Scientist: The target is a DUF4165 domain-containing protein from Enterobacteriaceae: MTLNLISGLDRYERVTVTRDSDKKVMYSSVSTKTSVADRIVAADGTEYYGKDMVLPALGEGTFTVVNETLDIRQTVVSTSTYHFIVD

The starting nanobody, numbered sequentially, is: QVQLQESGGGLVQAGGSLRLSCAASGSISSNNNMGWYRQAPGKQRELLASILYNGIRIYADSVKDRFTISRDNAKNTVYLQINSLKPEDTAVYYCNSNRIDSGGTLTQYWGQGTQVTVSS

Predicted complex (target, then binder):
């Protein structure tokens, strides 16, 4: 499964995936820095910068996904938390 | 090309519920992800829930216990059940369809939005 992460120019994405049942960390990684080569153009012409990050197979269950956007000094500038349900 | 039409919004008292519908017209490939976003005045549009082409459901932390996304493939329609509504849920709610092709191009379609207003 691929996460399509949208953050902005000159950013890193740090993603941690934790299985809710036992708190096992299933994935933890930091993307490379976004650059002009990472531009994504939406069908309406809107421009975004982002990275794709490939997750391992998670199996059935529920998962907490924390996405931290980092600046060039690797300071967290925003955090988003999502819950995945895989059945 | 895809057109999305939201419905089901309106005025509701705090603690109430609404069911939002998003009917897709045109050809939606089985590889499309469907999602619900909202935007309140002066705020950025935020993802609330998504149902991926492979059936994985995603919820923002702020709504995970109150909102439920579902899909009826026979009707080409996606639903968002929104329960235990609070005044801070007041916003325009948008349906989205997206796909990233093999060349890395994101194809997105947005509906026109449906207003949800929660009174105290």
């Amino acid at each position: 499964m691929t996460l399509n992460l949208i953050s902005g120019l000159d950013r890193y994405e740090r993603v941690t995936v934790t299985r809710d049942s036992d708190k096992k960390v299933m994935y933890s990684s930091v993307s490379t820095k976004t650059s002009v080569a990472d531009r994504i153009v939406a069908a309406d012409g809107t421009e975004y910068y982002g990275k794709d990050m490939v997750l391992p197979a998670l199996g059935e269950g529920t998962f907490t996904v924390v996405n931290e956007t980092l600046d060039i000094r690797q300071t967290v500038v925003s955090t988003s938390t999502y819950h995945f349900i895989v059945d | 090309q895809v057109q999305l039409q939201e419905s089901g919004g309106g005025l509701v008292q705090a603690g109430g519920s609404l069911r939002l519908s998003c009917a897709a017209s045109g050809s939606i490939s089985s590889n499309n992800n469907m999602g619900w976003y909202r935007q309140a005045p002066g705020k950025q549009r935020e993802l609330l829930a998504s149902i991926l082409y492979n059936g994985i459901r995603i919820y923002a932390d702020s709504v995970k216990d109150r909102f439920t996304i579902s899909r009826d493939n026979a009707k080409n329609t996606v639903y968002l059940q929104i329960n235990s509504l609070k005044p801070e849920d007041t916003a325009v709610y948008y349906c989205n369809s997206n796909r990233i092709d093999s060349g890395g191009t994101l194809t997105q379609y947005w509906g026109q939005g449906t207003q949800v207003t929660v009174s105290s």

Colleague: Every gain, loss or lack of change described here, like every structure, is computed rather than measured.

Scientist: The first trial changes the binder's Q to P at position 108, in CDR3. The glutamine only grazes target A42, A43 and Y48. What happens?

Colleague: The design is a better predicted binder and becomes the incumbent. P108 packs against target I40 and A42 and forms a backbone hydrogen bond with A43, although binder I100 leaves target N4. Proline probably steadies the loop in a shape that fits.

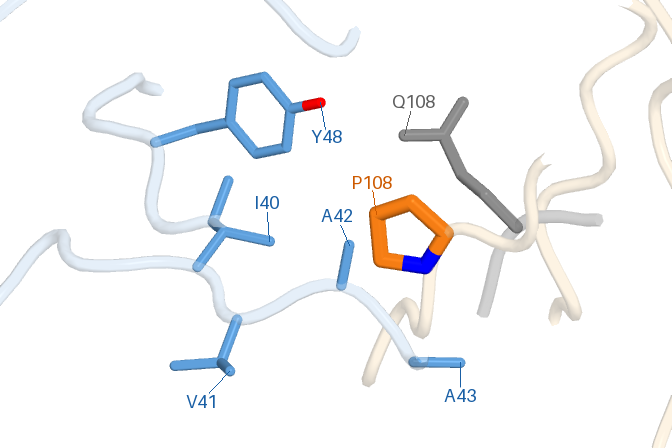
Q to P at position 108 beside target I40, V41, A42, A43 and Y48, with the old side chain gray, the new orange and target residues blue. These views use one predicted model apiece and draw its polar contacts as dashes; the text counts only contacts that most of the models share.

Scientist: What about G to F at position 55, in CDR2, where glycine just brushes target I85?

Colleague: That is far less likely to bind, by the model. Phenylalanine also just brushes I85, so contacts don't explain it. The turn may need glycine's backbone freedom.

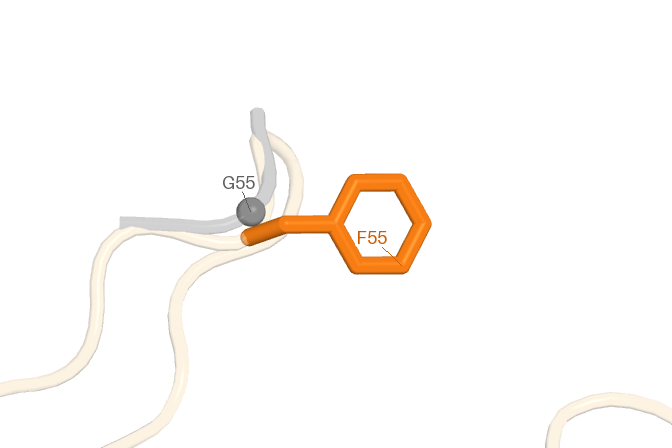
G to F at position 55, with no target residue close enough to draw.

Scientist: Next come I to M at position 56, in CDR2, and Y to S at position 109, in CDR3. The originals rest on target V86 and A43, respectively.

Colleague: Together they give a poorer predicted binder. M56 reaches target M1, F84 and V86, but S109 has no lasting contact, and binder P108 loses its packing and hydrogen bond. Removing the tyrosine may loosen CDR3, though neither edit is isolated.

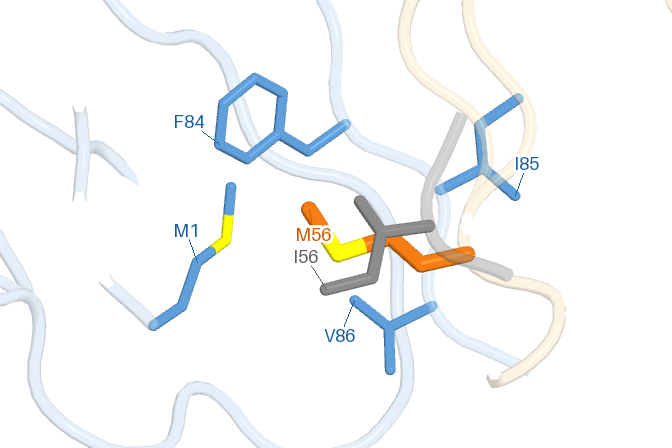
I to M at position 56, with target M1, F84, I85 and V86.

Scientist: Take R to S at position 57, T to D at position 107 and Y to E at position 109. In CDR2, R57 pairs backbones and packs with target I85, and forms a salt bridge with D87. In CDR3, T107 skims target A43 and Y109 lies against it.

Colleague: By the model, this variant is much less likely to bind, and it has no reliable placement. Lost packing or added negative charge could be responsible.

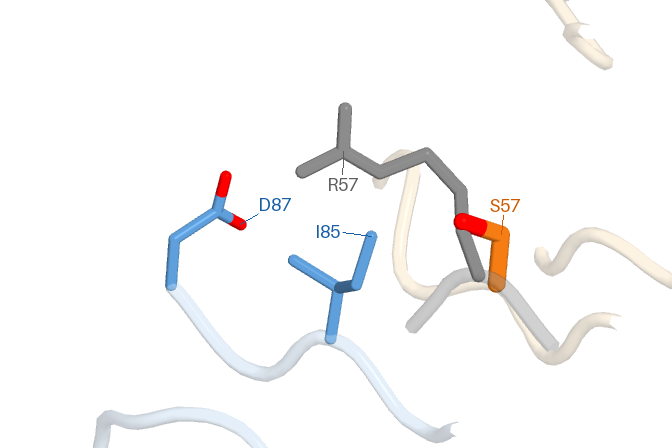
R to S at position 57, overlaid on the earlier design's pose, with target I85 and D87.

Scientist: And I to F at position 58, in CDR2, with P to D at position 108? I58 sits against target Y82 and F84, while P108 holds target I40, A42 and A43.

Colleague: The result is a far poorer predicted binder, with no trustworthy bound arrangement. Phenylalanine might crowd the target's aromatic rings, and aspartate puts charge beside a nonpolar patch. Either could matter.

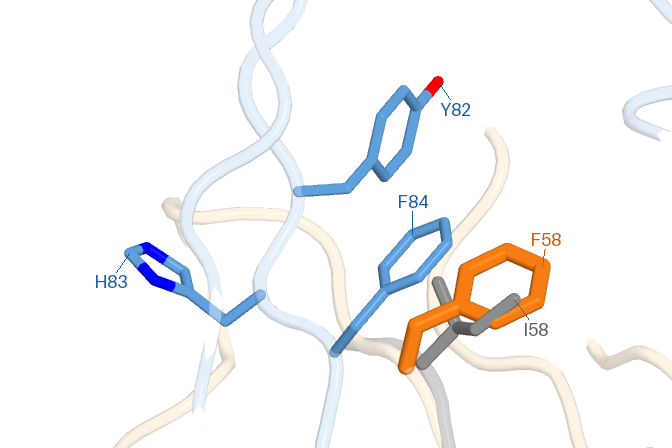
I to F at position 58, overlaid on the earlier design's pose, with target Y82, H83 and F84.

Scientist: How does N to R at position 98 fare? This CDR3 asparagine hardly reaches target N4.

Colleague: It makes a poorer predicted binder. R98 packs and hydrogen-bonds with target N4, but binder P108 loses its hold on target I40, A42 and A43. Accommodating the long side chain seems to displace a more useful part of the loop.

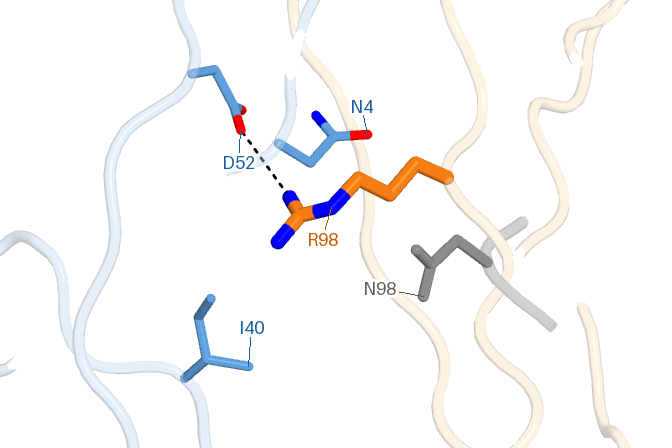
N to R at position 98, with target N4, I40 and D52.

Scientist: Suppose the only edit is I to L at position 58, against target Y82 and F84.

Colleague: Binding is far less likely, by the model. Leucine touches the same rings, while binder R57 stops packing against target I85. Isoleucine branches at its beta carbon, which favors an extended backbone, so moving the branch may disturb the neighboring strand pairing.

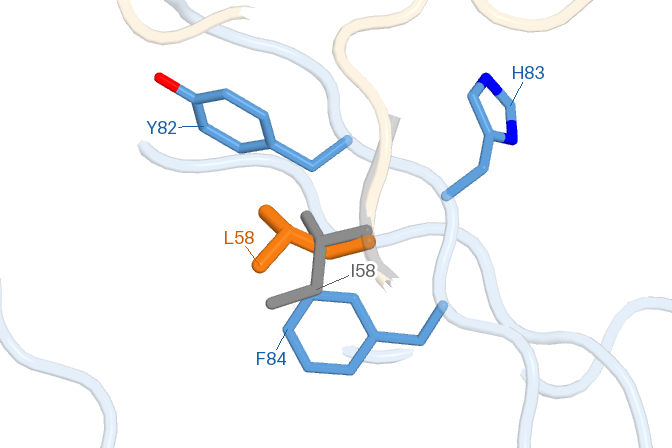
I to L at position 58, with target Y82, H83 and F84.

Scientist: In CDR2, L52 leans on target M1. What does L to W at position 52 do?

Colleague: It yields a poorer predicted binder. Tryptophan covers target M1 and T2. Binder Y37 and W110 gain packing with target I6 and A42, respectively, and binder R45 forms a salt bridge with target D44. However, binder P108 releases target A42 and A43, and binder Y109 also leaves A43. The bulky ring may shift the nanobody at CDR3's expense.

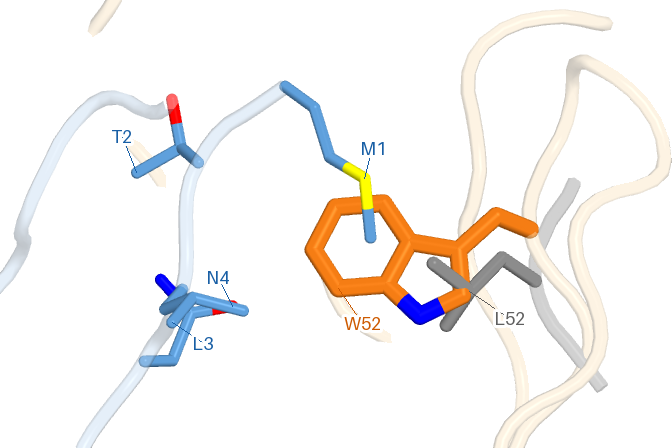
L to W at position 52, with target M1, T2, L3 and N4.

Scientist: Then comes G to R at position 104, a CDR3 site with no consistent target contact.

Colleague: This one is more likely to bind, by the model, so R104 joins P108 in the incumbent. Arginine just reaches target D52, and binder P108 gains packing with target Y48 as binder W110 loses its hydrogen bond there. Attraction to the acidic D52 is a plausible reason, though the contact is faint.

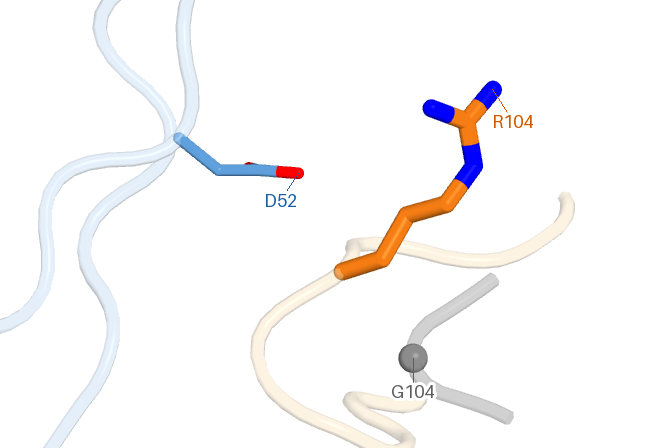
G to R at position 104, with target D52.

Scientist: What about I to P at position 58, replacing the isoleucine against target Y82 and F84?

Colleague: That is a much poorer predicted binder, and its position on the target is uncertain. Proline lacks a backbone amide hydrogen and fits strands badly, so it probably distorts the segment that pairs with the target.

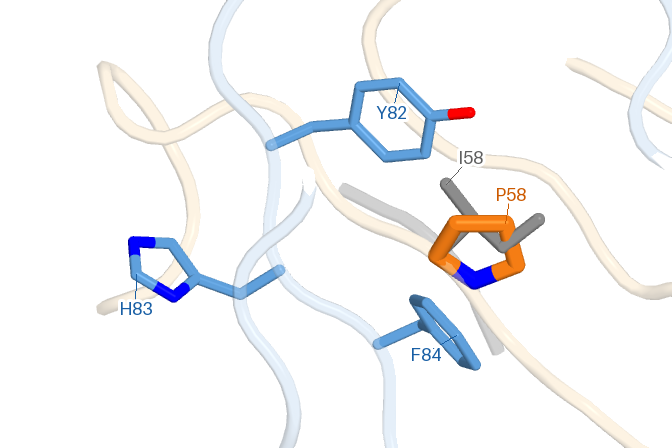
I to P at position 58, with target Y82, H83 and F84.

Scientist: And I to L at position 56, where isoleucine touches target V86?

Colleague: The model makes it far less likely to bind and gives no dependable pose to inspect. As at position 58, I suspect that beta branching matters, since size and hydrophobicity hardly change.

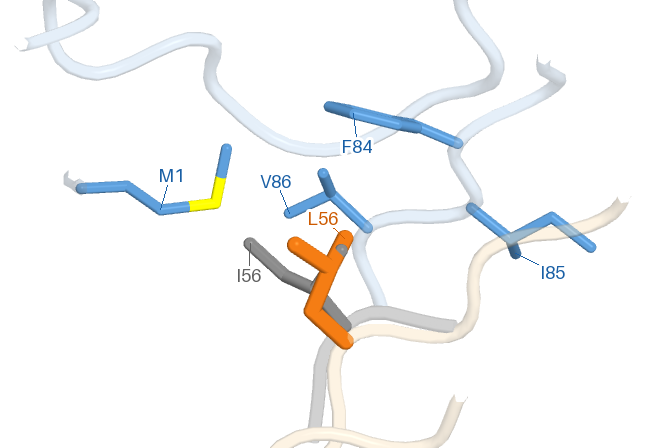
I to L at position 56, with target M1, F84, I85 and V86.

Scientist: Another trial combines I to V at position 58, S to D at position 102 and T to I at position 105. I58 meets target Y82 and F84. In CDR3, S102 has no stable partner and T105 rests on target N4.

Colleague: The combination is a better predicted binder, and all three edits carry forward. V58 keeps both rings, D102 stays unengaged, and I105 touches target I40 as well as N4. Binder I56 gains target F84, and binder G103 and W110 hydrogen-bond to target N4 and Y48, respectively, while binder L52 leaves target M1. Valine preserves beta branching and isoleucine adds nonpolar surface, which may help, but no edit can take sole credit.

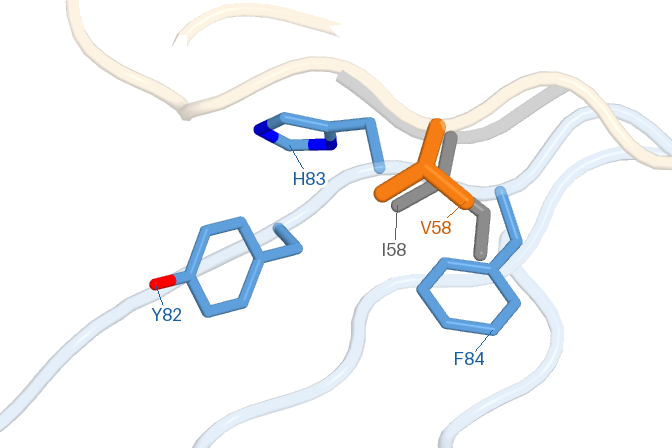
I to V at position 58, with target Y82, H83 and F84.

Scientist: Consider M to D at position 34, in CDR1, with Y to L at position 53, in CDR2. Neither original keeps contact with the target.

Colleague: The pair makes binding more likely, by the model, and enters the incumbent. Neither replacement holds a contact either, so the interface doesn't explain the gain.

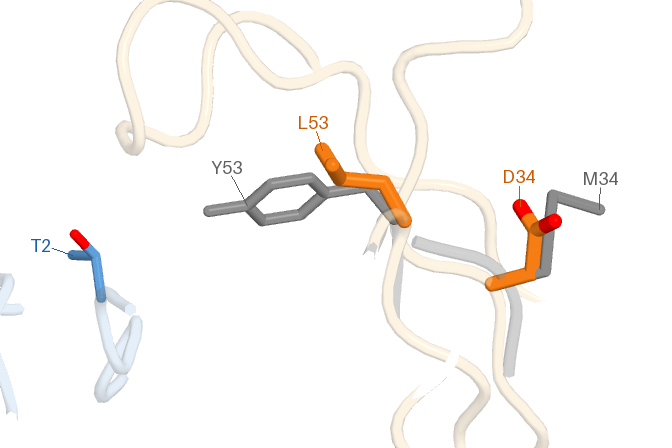
Y to L at position 53 and M to D at position 34, with target T2.

Scientist: Now take R to Y at position 57, Y to L at position 59 and G to R at position 103. R57 engages target I85 and D87. Y59, also in CDR2, pairs backbones with target H83 and lies against I85, while G103's backbone hydrogen-bonds to target N4.

Colleague: A far poorer predicted binder results, without a convincing pose. The edits could disrupt both the strand pairing and the CDR3 turn, but their effects can't be separated.

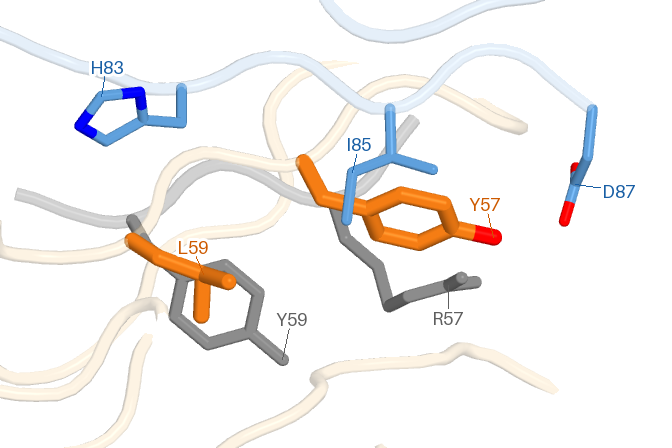
R to Y at position 57 and Y to L at position 59, with target H83, I85 and D87.

Scientist: What of R to K at position 57 alone, given arginine's contacts with target I85 and D87?

Colleague: It is about as likely to bind, by the model, and the incumbent keeps arginine. Lysine retains the backbone bond to target I85 without the packing or salt bridge. Those side-chain contacts seem dispensable, at least while the positive charge remains.

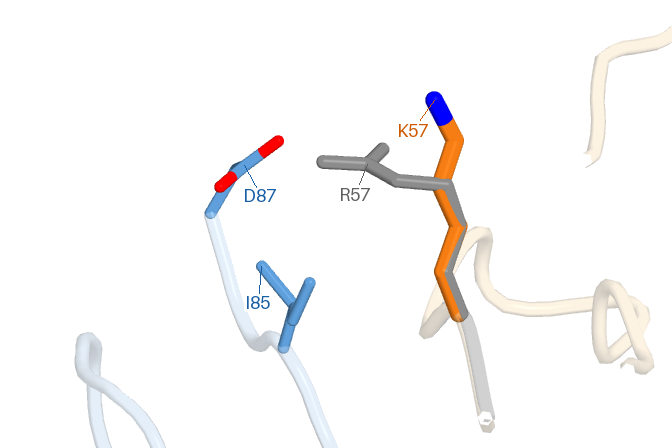
R to K at position 57, with target I85 and D87.

Scientist: How about I to V at position 56? The isoleucine now touches target M1, F84 and V86.

Colleague: It is an about equally good predicted binder, so I56 stays. Valine keeps the same partners, which supports the idea that branching matters more than length here.

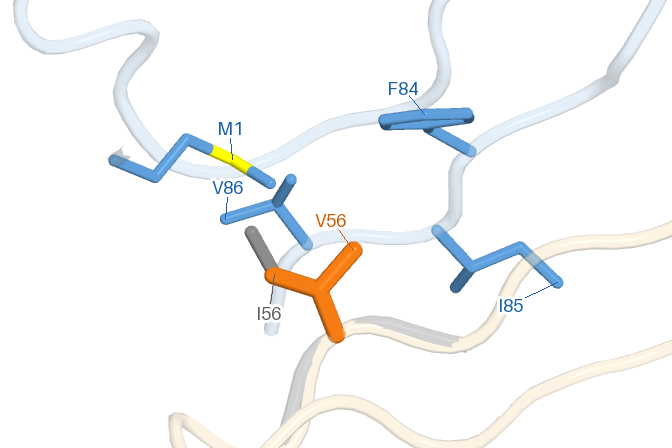
I to V at position 56, with target M1, F84, I85 and V86.

Scientist: And R to F at position 104? In the incumbent, that arginine forms a salt bridge with target D52.

Colleague: By the model, the design becomes much less likely to bind. Phenylalanine only skims D52, binder G103 loses its bond to target N4, and binder I105 leaves target I40. An uncharged ring cannot replace the charge pair, which probably helps position this stretch of CDR3.

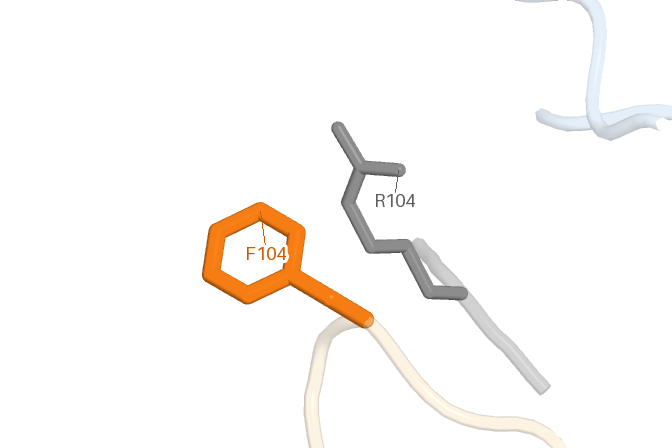
R to F at position 104, with the old binder overlaid on the new pose and no target residue close enough to draw.

Scientist: Which design is best overall?

Colleague: The one carrying D34, L53, V58, D102, R104, I105 and P108. It is a far better predicted binder than the start, with a confidently modelled interface. Its sequence is: QVQLQESGGGLVQAGGSLRLSCAASGSISSNNNDGWYRQAPGKQRELLASILLNGIRVYADSVKDRFTISRDNAKNTVYLQINSLKPEDTAVYYCNSNRIDDGRILTPYWGQGTQVTVSS

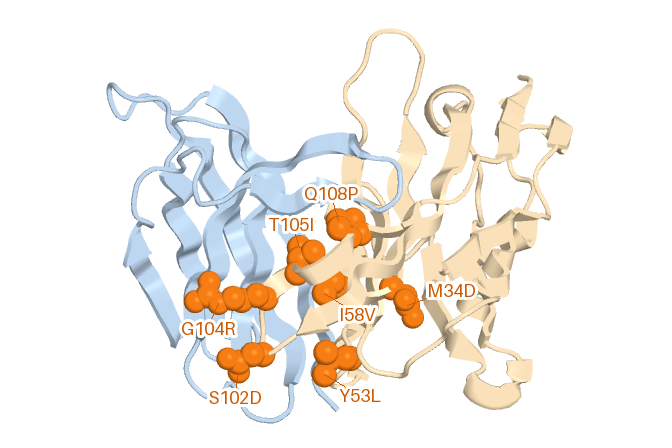
The final complex, with the target pale blue, the binder pale orange and side chains that differ from the start as orange spheres.

Scientist: So what does this target want from a binder?

Colleague: The predictions favor backbone pairing of binder R57, Y59 and D61 with the target strand at I85, H83 and T81. Alongside, they favor beta-branched isoleucine or valine at binder positions 56 and 58, against target M1, Y82, F84 and V86, with arginine or lysine at 57 and glycine kept at 55.

In CDR3, they favor proline at 108 against target I40, A42 and A43, and arginine at 104 facing target D52. Binder I105 and Y109 add packing, though neither is tested alone. The predictions argue against leucine at 56 or 58, proline at 58, phenylalanine at 55 or 104, and bulky replacements at 52 or 98 that gain contacts while costing P108 its grip.